# Editing an antibody Fv against bacterial small ribosomal subunit protein bS18

Target sequence: MRNAGGAKHCRFTQNPELVKEIDYKNTNFLRKFITERGKILPSRISGNSAKYQRLVSREIRKARTMALLPYCATEY

Starting Fv, numbered sequentially along each chain: VH: QVQLVQSGAEVKKPGASVKVSCKASGYTFKYFDIHWVRQAPGQGLEWMGYIAPGIGDTKYNEKFRGKATMTSDTSASTAYMELSSLRSDDTAVYYCARDGRVRSAFLYWGQGTTVTVSS VL: DIVMTQSPSTLSASVGDRVTITCKASQDIFNDLAWYQQKPGKAPKLLISDANILQSGVPSRFSGSGSGTEFTLTISSLQPDDFATYFCQQDVSSPYTFGQGTKLEIK

The predicted pose of the binder on its target:
């Protein structure tokens, strides 16, 4: 499995305009970072830098609290 | 399992409006956007926009702003798209689609609704 | 808007041939690329998501590759069922644009 969490591989570092898409109401975008079972992708799989992995994770958890995203596959 | 069943074909005159329905089943409706895609006769696919039923938000391709209005009825698990001020170049097949659980790629499609606009 | 350009527009091939369809994006779309197959009168069918992830139930003769701005769909040995129109789509940002399509015809 390839480690891709460095800044050069991070889509948000390469294209900062995408940072504005990291928002709990933008669930279509956030699902790019969620597994088939509904879990948050780890940074080695997502390619996100540590900074942006934390931001993405925060917005996903907020969306779960607002009932816009489920916590796991069994809630679908 | 997951199914999207659309309303039947429509024939309309220029200037009229039409409302296409897309009834979803087999999943929790509020968790997924419903996208609309059009295909004019012999042409490619065009993304028109989506409705997010959980929050009621819509996003439109600018090309269709003012032409299409997307709504949903969560209690009926149904999405709608209304086309106003129909013209002959609105003649197309209109699909509803839902992404797979993991991505925005469209794994599930309705069967399509043919809208024909003719005088 | 991100422009998706497919080539070729039409491809004639025989059963058993290896074919490759190319899709180019006007800007970096990372691996956010899907491939669809469409037969006349039918809705598109998702074949590949995320550039190279084969969907369940899709024959293994289909494969996808590429990242960034250039992507390919390969069919390793054409079967009669594979004659259809193929579309790529970017799903990085709205509008989620499609390529113009590649019609794969029997030679």
């Amino acid at each position: 499995m390839r480690n891709a969490g460095g800044a050069k591989h991070c889509r948000f570092t390469q294209n900062p305009e995408l940072v504005k898409e990291i928002d709990y109401k933008n669930t279509n975008f956030l699902r790019k970072f969620i597994t088939e079972r509904g879990k948050i992708l780890p940074s080695r799989i997502s390619g996100n830098s540590a900074k942006y992995q934390r931001l993405v994770s925060r917005e996903i958890r907020k969306a779960r609290t607002m009932a816009l995203l489920p916590y796991c596959a069994t809630e679908y | 399992q997951v199914q999207l069943v659309q309303s039947g074909a429509e024939v309309k005159k220029p200037g009229a409006s039409v409302k296409v329905s897309c009834k979803a089943s087999g999943y929790t409706f509020k968790y997924f956007d419903i996208h609309w895609v059009r295909q004019a006769p012999g042409q490619g696919l065009e993304w028109m926009g989506y409705i997010a039923p959980g929050i009621g938000d819509t996003k439109y391709n600018e090309k269709f702003r003012g032409k299409a209005t997307m709504t949903s009825d969560t209690s009926a698990s149904t999405a709608y798209m209304e086309l106003s001020s129909l013209r002959s170049d609105d003649t197309a097949v209109y699909y509803c689609a839902r992404d797979g659980r993991v991505r925005s790629a469209f794994l599930y499609w309705g069967q399509g609704t043919t809208v024909t606009v003719s005088s | 808007d991100i422009v998706m350009t497919q080539s070729p527009s039409t491809l004639s091939a025989s059963v058993g041939d290896r074919v490759t369809i190319t899709c180019k994006a006007s800007q970096d779309i990372f691996n956010d690329l899907a491939w669809y197959q469409q037969k006349p009168g039918k809705a598109p069918k998702l074949l590949i998501s995320d550039a190279n992830i084969l969907q369940s139930g899709v024959p293994s003769r289909f494969s996808g590759s590429g990242s960034g701005t250039e992507f390919t769909l390969t069919i390793s040995s054409l079967q009669p069922d594979d004659f259809a129109t193929y579309f790529c789509q970017q799903d990085v940002s709205s509008p989620y644009t499609f390529g113009q399509g590649t019609k794969l015809e029997i030679k």

All structures and binding outcomes here are predictions, with no measurements behind them.

## Variant 1: H:arginine 101 to glutamine, H:valine 102 to tyrosine

These heavy-chain edits leave predicted binding about the same. (H: and L: mark the antibody chains; target residues carry no prefix.) In the CDR-H3 loop, H:Gln101 keeps arginine's contact with Tyr76 and adds a hydrogen bond to the Glu36 backbone. The larger H:Tyr102 reaches Ile34 as well as Thr35 and Glu36. However, H:Ser104 loses its hydrogen bond to Lys32, perhaps offsetting the gains. The starting Fv remains the working design.

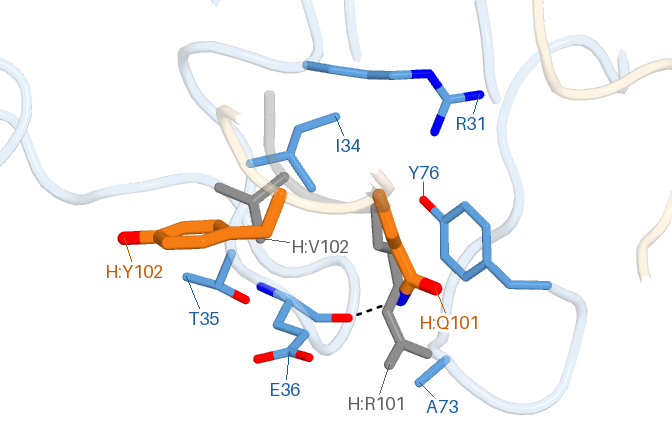
H:Gln101 and H:Tyr102 near Thr35, Glu36 and Tyr76, with old side chains gray, new ones orange and target residues blue. Here and below, any dashes link polar atoms that lie close in one sampled model; the description keeps to bonds found in a majority of the models.

## Variant 2: H:isoleucine 55 to tyrosine, H:arginine 101 to tyrosine, H:arginine 103 to tryptophan

The predicted effect is strongly negative. H:Ile55, in CDR-H2, normally rests against Lys25 and Leu68, and H:Arg101 against Tyr76, while H:Arg103 has no stable partner. The aromatic rings may be hard to accommodate, but there is no reliable pose to inspect.

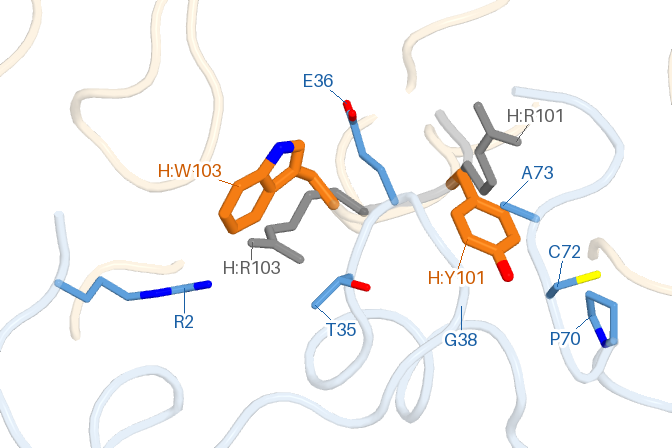
H:Tyr101 and H:Trp103 with Thr35, Glu36 and Pro70.

## Variant 3: H:threonine 28 to tyrosine, H:phenylalanine 32 to tryptophan

This CDR-H1 pair is predicted to impair binding severely. H:Thr28 only grazes Glu75 and Tyr76, whereas H:Phe32 lies against Arg31 and Tyr76. Enlarging both could crowd the target's C-terminal end, although the variant's placement is uncertain.

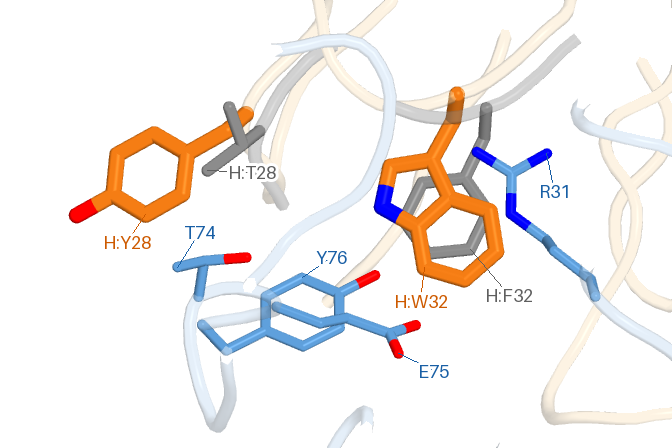
H:Tyr28 and H:Trp32 with Arg31, Glu75 and Tyr76.

## Variant 4: H:lysine 30 to threonine, H:arginine 101 to glutamate, H:valine 102 to tyrosine

Together these have a large negative predicted effect, and no dependable pose emerges. H:Lys30 in CDR-H1 merely brushes Ala67, and H:Tyr102 is tolerated in variant 1. Suspicion therefore falls on the charge reversal at H:101, which might repel nearby Glu36 or Glu75.

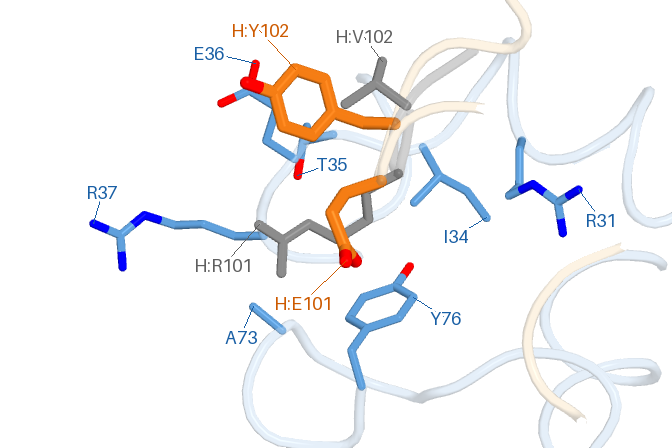
H:Glu101 and H:Tyr102 laid onto the working design's pose, with Arg31, Glu36 and Tyr76.

## Variant 5: H:glycine 54 to arginine, L:phenylalanine 30 to glutamate

Binding is predicted to be greatly impaired. L:Phe30 in CDR-L1 covers Arg11, Gln14 and Leu18, and glutamate offers no comparable nonpolar surface. H:Gly54 in CDR-H2 skims Leu68, where arginine may lack room. Without a trustworthy pose, either explanation is tentative.

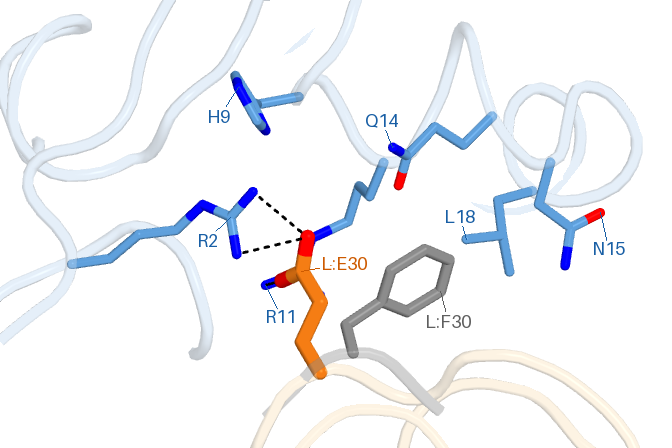
L:Glu30 with Arg11, Gln14 and Leu18.

## Variant 6: H:aspartate 33 to asparagine, H:valine 102 to tyrosine

This pair is predicted to improve binding and becomes part of the working design. In CDR-H1, H:Asp33 hardly engages Thr27, Asn28 or Arg31. Asparagine, which can donate hydrogen bonds, bonds to the Lys25 backbone. H:Tyr102 keeps valine's contacts with Thr35 and Glu36.

Elsewhere, H:Tyr50 meets Asn26, H:Asp57 meets Lys25 and H:Asp99 meets Asn28, while H:Ser104 again releases Lys32. Asparagine is a plausible contributor, but it is never tested alone.

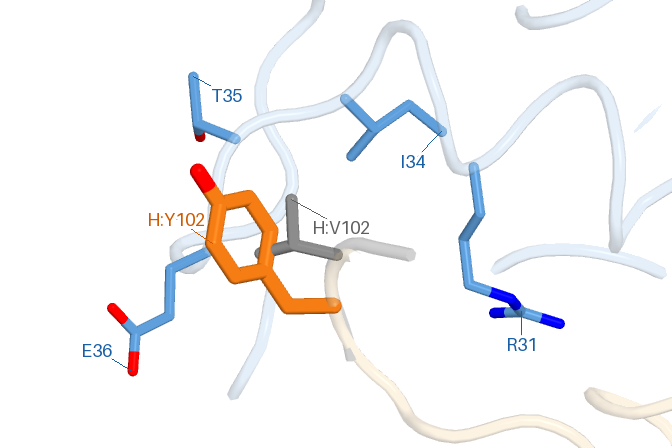
H:Tyr102 with Ile34, Thr35 and Glu36.

## Variant 7: H:tyrosine 31 to glycine, L:valine 92 to alanine, L:serine 94 to asparagine

The predicted effect is sharply negative, with no settled pose. Glycine removes a CDR-H1 ring that spans Ala67 through Pro70 and Tyr76. In CDR-L3, alanine shortens the side chain touching Leu18, and asparagine replaces a serine hydrogen-bonded to Glu21. Lost nonpolar packing is a likely cost.

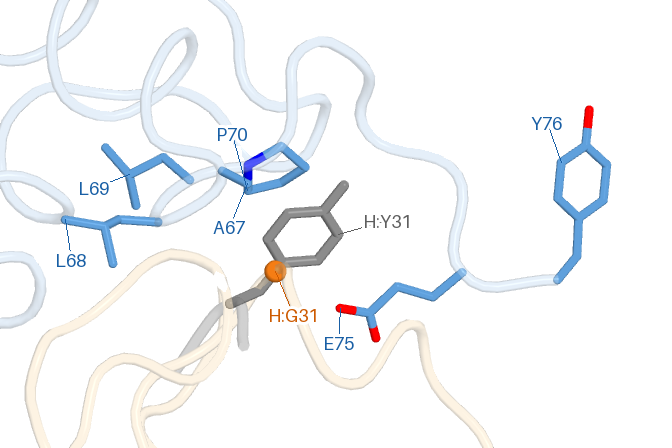
H:Gly31 with Leu68, Leu69 and Pro70.

## Variant 8: H:phenylalanine 32 to glutamate, H:histidine 35 to leucine

These CDR-H1 edits are predicted to impair binding heavily. Glutamate could in principle pair with Arg31, but it sacrifices the ring lying against that residue and Tyr76. Leucine removes a polar group near Asn28. The variant cannot be placed reliably, so its new contacts are unknown.

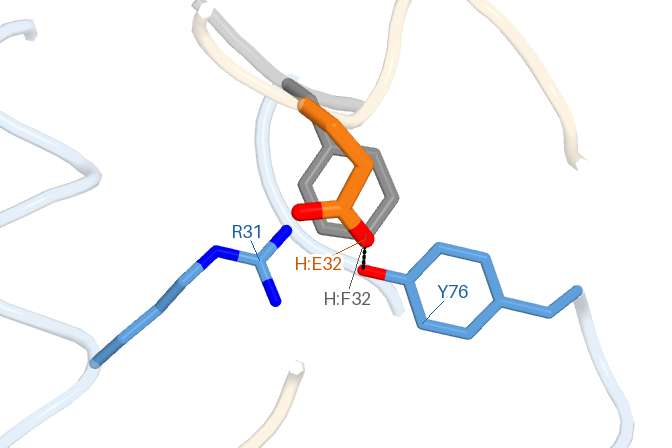
H:Glu32 with Arg31 and Tyr76.

## Variant 9: H:lysine 30 to threonine, H:arginine 101 to glutamine

Here the predicted effect is positive, and both edits carry forward. H:Thr30 turns simple contact with Ala67 into a hydrogen bond to its backbone. H:Gln101 leaves Tyr76 for Ala73 and Glu75, bonding to the Thr74 side chain and the backbone of Thr74 and Glu75. Its neutral amide can both donate and accept hydrogen bonds, which should suit an exposed loop.

Meanwhile, H:Arg98 gains a salt bridge to Glu75, and H:Tyr31 and H:Phe32 release Tyr76. Glutamine has different partners in variant 1, suggesting that its role depends on its neighbors.

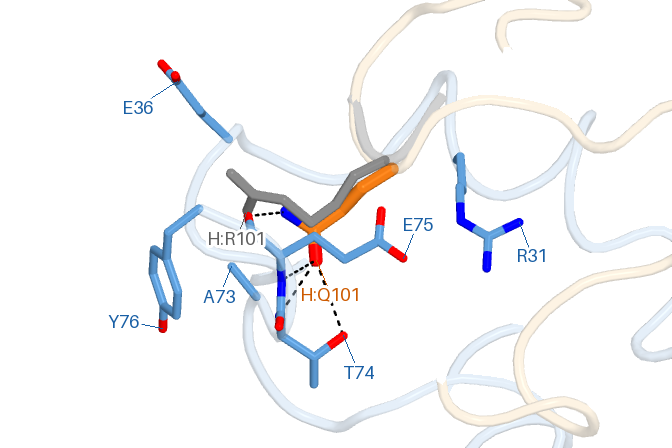
H:Gln101 with Ala73, Thr74 and Glu75.

## Variant 10: H:tyrosine 102 to phenylalanine, L:tyrosine 96 to asparagine

Predicted binding is badly impaired, and the pose is unresolved. Phenylalanine drops the hydroxyl from the ring beside Thr35 and Glu36. In CDR-L3, asparagine may be too short to keep L:Tyr96's hydrogen bond to Glu21. Their costs cannot be separated.

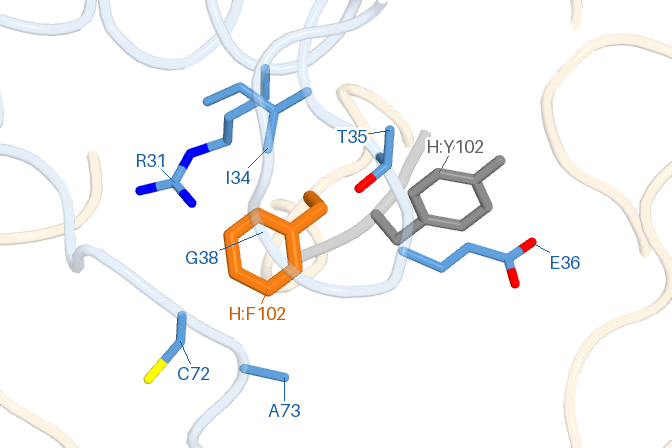
H:Phe102 with Thr35 and Glu36.

## Variant 11: H:threonine 30 to leucine, H:glutamine 101 to isoleucine

A strongly negative effect is predicted. Neither new side chain can form hydrogen bonds: H:Leu30 only brushes Ala67 and Leu68, and H:Ile101 abandons Ala73 through Glu75 for Tyr76. The H:Arg98 salt bridge and H:Asn33's bond to Lys25 also disappear. New contacts, including H:Tyr102 against Ile34, apparently fail to compensate.

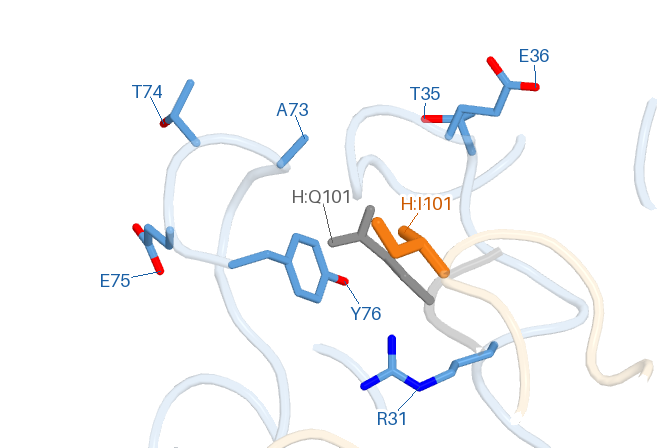
H:Ile101 with Thr74, Glu75 and Tyr76.

## Variant 12: H:phenylalanine 32 to methionine, L:phenylalanine 30 to arginine, L:asparagine 31 to serine

This variant is predicted to impair binding substantially. It removes the rings that meet Arg31 and Glu75 (H:Phe32) and Arg11 and Leu18 (L:Phe30). It also puts positive charge near Arg11, which L:Asn31 only grazes. Poorer packing and repulsion are plausible, but no firm pose supports either.

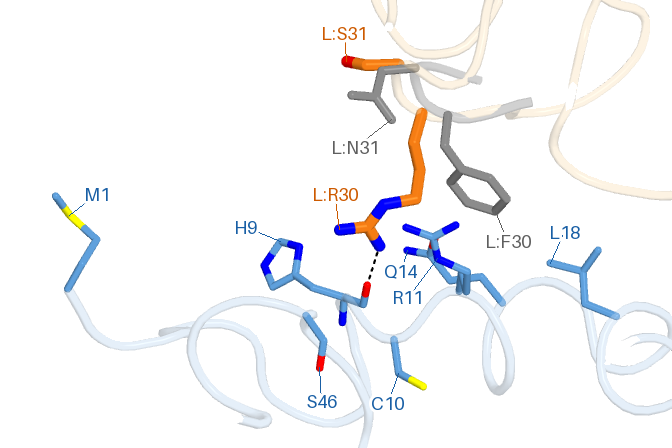
L:Arg30 and L:Ser31 with Arg11, Gln14 and Leu18.

## Variant 13: H:isoleucine 55 to tryptophan, H:arginine 98 to asparagine

The predicted effect is negative and large, leaving the pose uncertain. Asparagine cannot reproduce the salt bridge from CDR-H3 to Glu75. Tryptophan, like tyrosine in variant 2, may be too bulky beside Lys25 and Leu68.

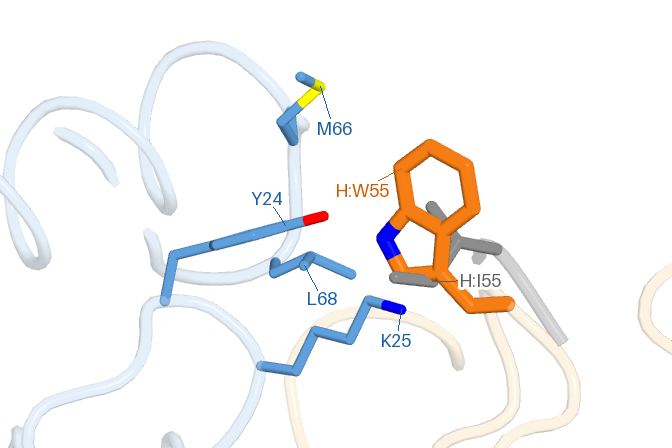
H:Trp55 with Lys25 and Leu68.

## Variant 14: H:asparagine 33 to proline, H:arginine 98 to lysine, L:serine 94 to threonine

These edits are predicted to impair binding greatly, and the pose shifts. H:Pro33 touches Asn28 but cannot donate a hydrogen bond to Lys25. H:Lys98 loses Glu75, L:Thr94 loses Glu21, and H:Thr30 no longer bonds to Ala67. Preserving a charge or a hydroxyl need not preserve a contact.

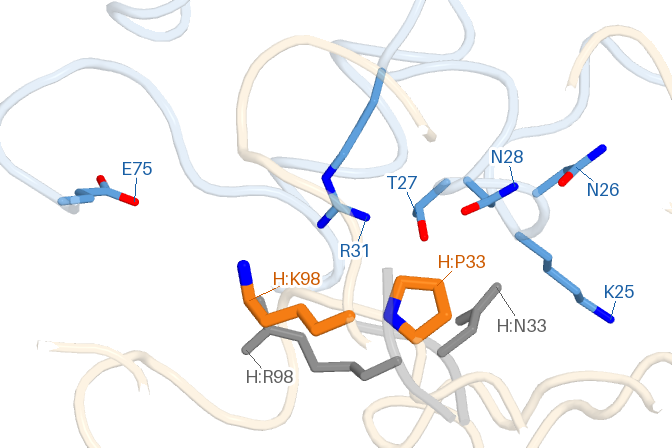
H:Pro33 and H:Lys98 with Lys25, Asn28 and Glu75.

## Variant 15: H:isoleucine 55 to alanine, H:glutamine 101 to leucine, L:tyrosine 96 to lysine

The combination has a severely negative predicted effect. H:Ala55 still reaches Lys25 and Leu68, but L:Lys96 gives up the hydrogen bond to Glu21 and only skims Asn28. H:Leu101 moves to Tyr76, and the H:Arg98 salt bridge breaks. As in variant 11, lost polar contacts seem the likely cause.

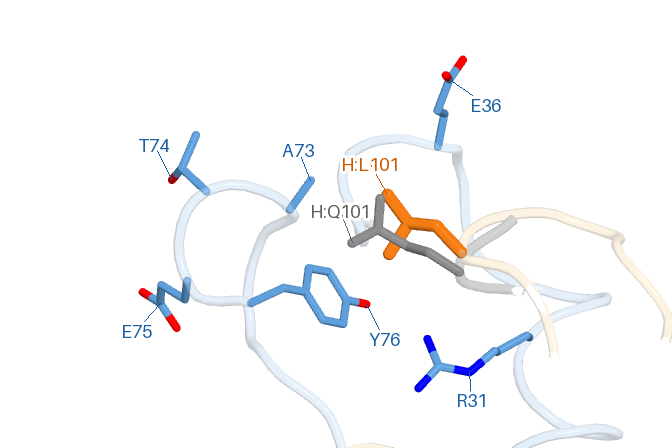
H:Leu101 with Glu75 and Tyr76.

## Variant 16: H:aspartate 57 to tyrosine, H:aspartate 99 to isoleucine, L:alanine 51 to glycine

Binding is predicted to improve, and all three edits enter the working design. In CDR-H3, H:Ile99 trades a salt bridge with Arg31 for packing against it, while still touching Asn28. H:Tyr57 keeps the CDR-H2 contact with Lys25, and CDR-L2 position L:51 has no steady partner before or after.

H:His35 now hydrogen-bonds to Asn28, although some bonds to Glu21 and Thr74 are lost. Arginine and lysine have long nonpolar stems, so better packing against them may explain the gain, though no edit is isolated.

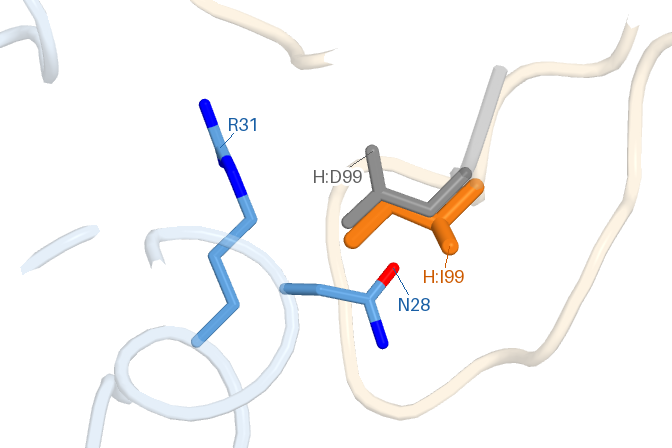
H:Ile99 with Asn28 and Arg31.

## Variant 17: H:threonine 30 to arginine, H:tyrosine 57 to aspartate, H:glutamine 101 to isoleucine

The predicted effect is strongly negative. H:Arg30 retains the bond to the Ala67 backbone, but H:Asp57 scarcely reaches Lys25. H:Ile101 exchanges glutamine's hydrogen bonds for contact with Glu36 and Tyr76. Again H:Arg98 loses Glu75 and H:Asn33 loses its bond to Lys25, suggesting that extra packing around Tyr76 is a poor substitute.

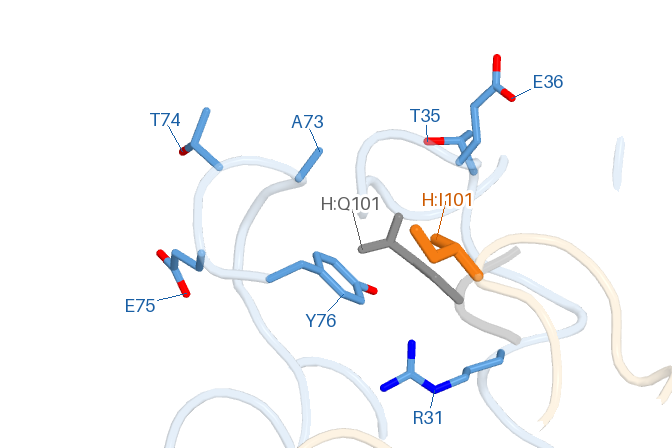
H:Ile101 with Glu36, Glu75 and Tyr76.

## The final design

Variant 16 is the best overall and is predicted to bind far better than the starting Fv. It carries H:Thr30, H:Asn33, H:Tyr57, H:Ile99, H:Gln101, H:Tyr102 and L:Gly51.

Final sequence: VH: QVQLVQSGAEVKKPGASVKVSCKASGYTFTYFNIHWVRQAPGQGLEWMGYIAPGIGYTKYNEKFRGKATMTSDTSASTAYMELSSLRSDDTAVYYCARIGQYRSAFLYWGQGTTVTVSS VL: DIVMTQSPSTLSASVGDRVTITCKASQDIFNDLAWYQQKPGKAPKLLISDGNILQSGVPSRFSGSGSGTEFTLTISSLQPDDFATYFCQQDVSSPYTFGQGTKLEIK

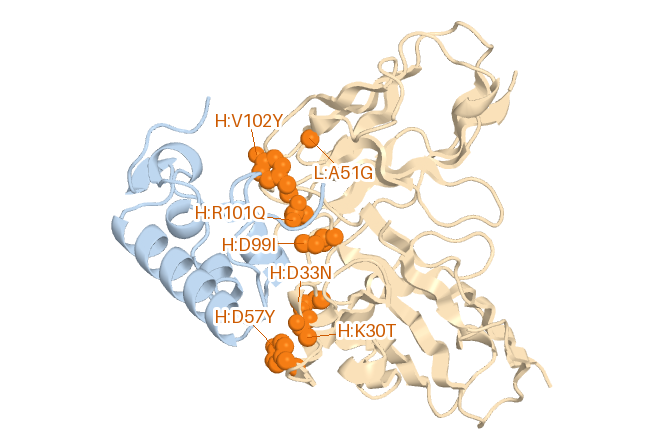
The final complex, with the target pale blue, the binder pale orange and side chains that differ from the start as orange spheres.

## What bS18 wants from a binder

The predictions favor aromatic packing by H:Tyr31 on Ala67, Leu69 and Pro70, H:Phe32 on Arg31, H:Tyr57 on Lys25, H:Tyr102 on Thr35 and Glu36, and L:Phe30 on Arg11 and Leu18. Aliphatic side chains at H:55, H:99 and L:92 complete the packing.

They also favor neutral polar residues at H:30, H:33 and H:101 that bond to the target's backbone, along with H:His35 facing Asn28 and H:Arg98 facing Glu75. L:Asp32 pairs with Arg11 and Lys32, and L:Asp91 with Lys32, though neither is ever edited.

The predictions argue against hydrophobic or acidic residues at H:101, large rings at H:55, charges at L:30, and replacing H:Tyr31, H:Phe32, H:Arg98 or L:Tyr96. Because every variant combines edits, each of these preferences remains an inference.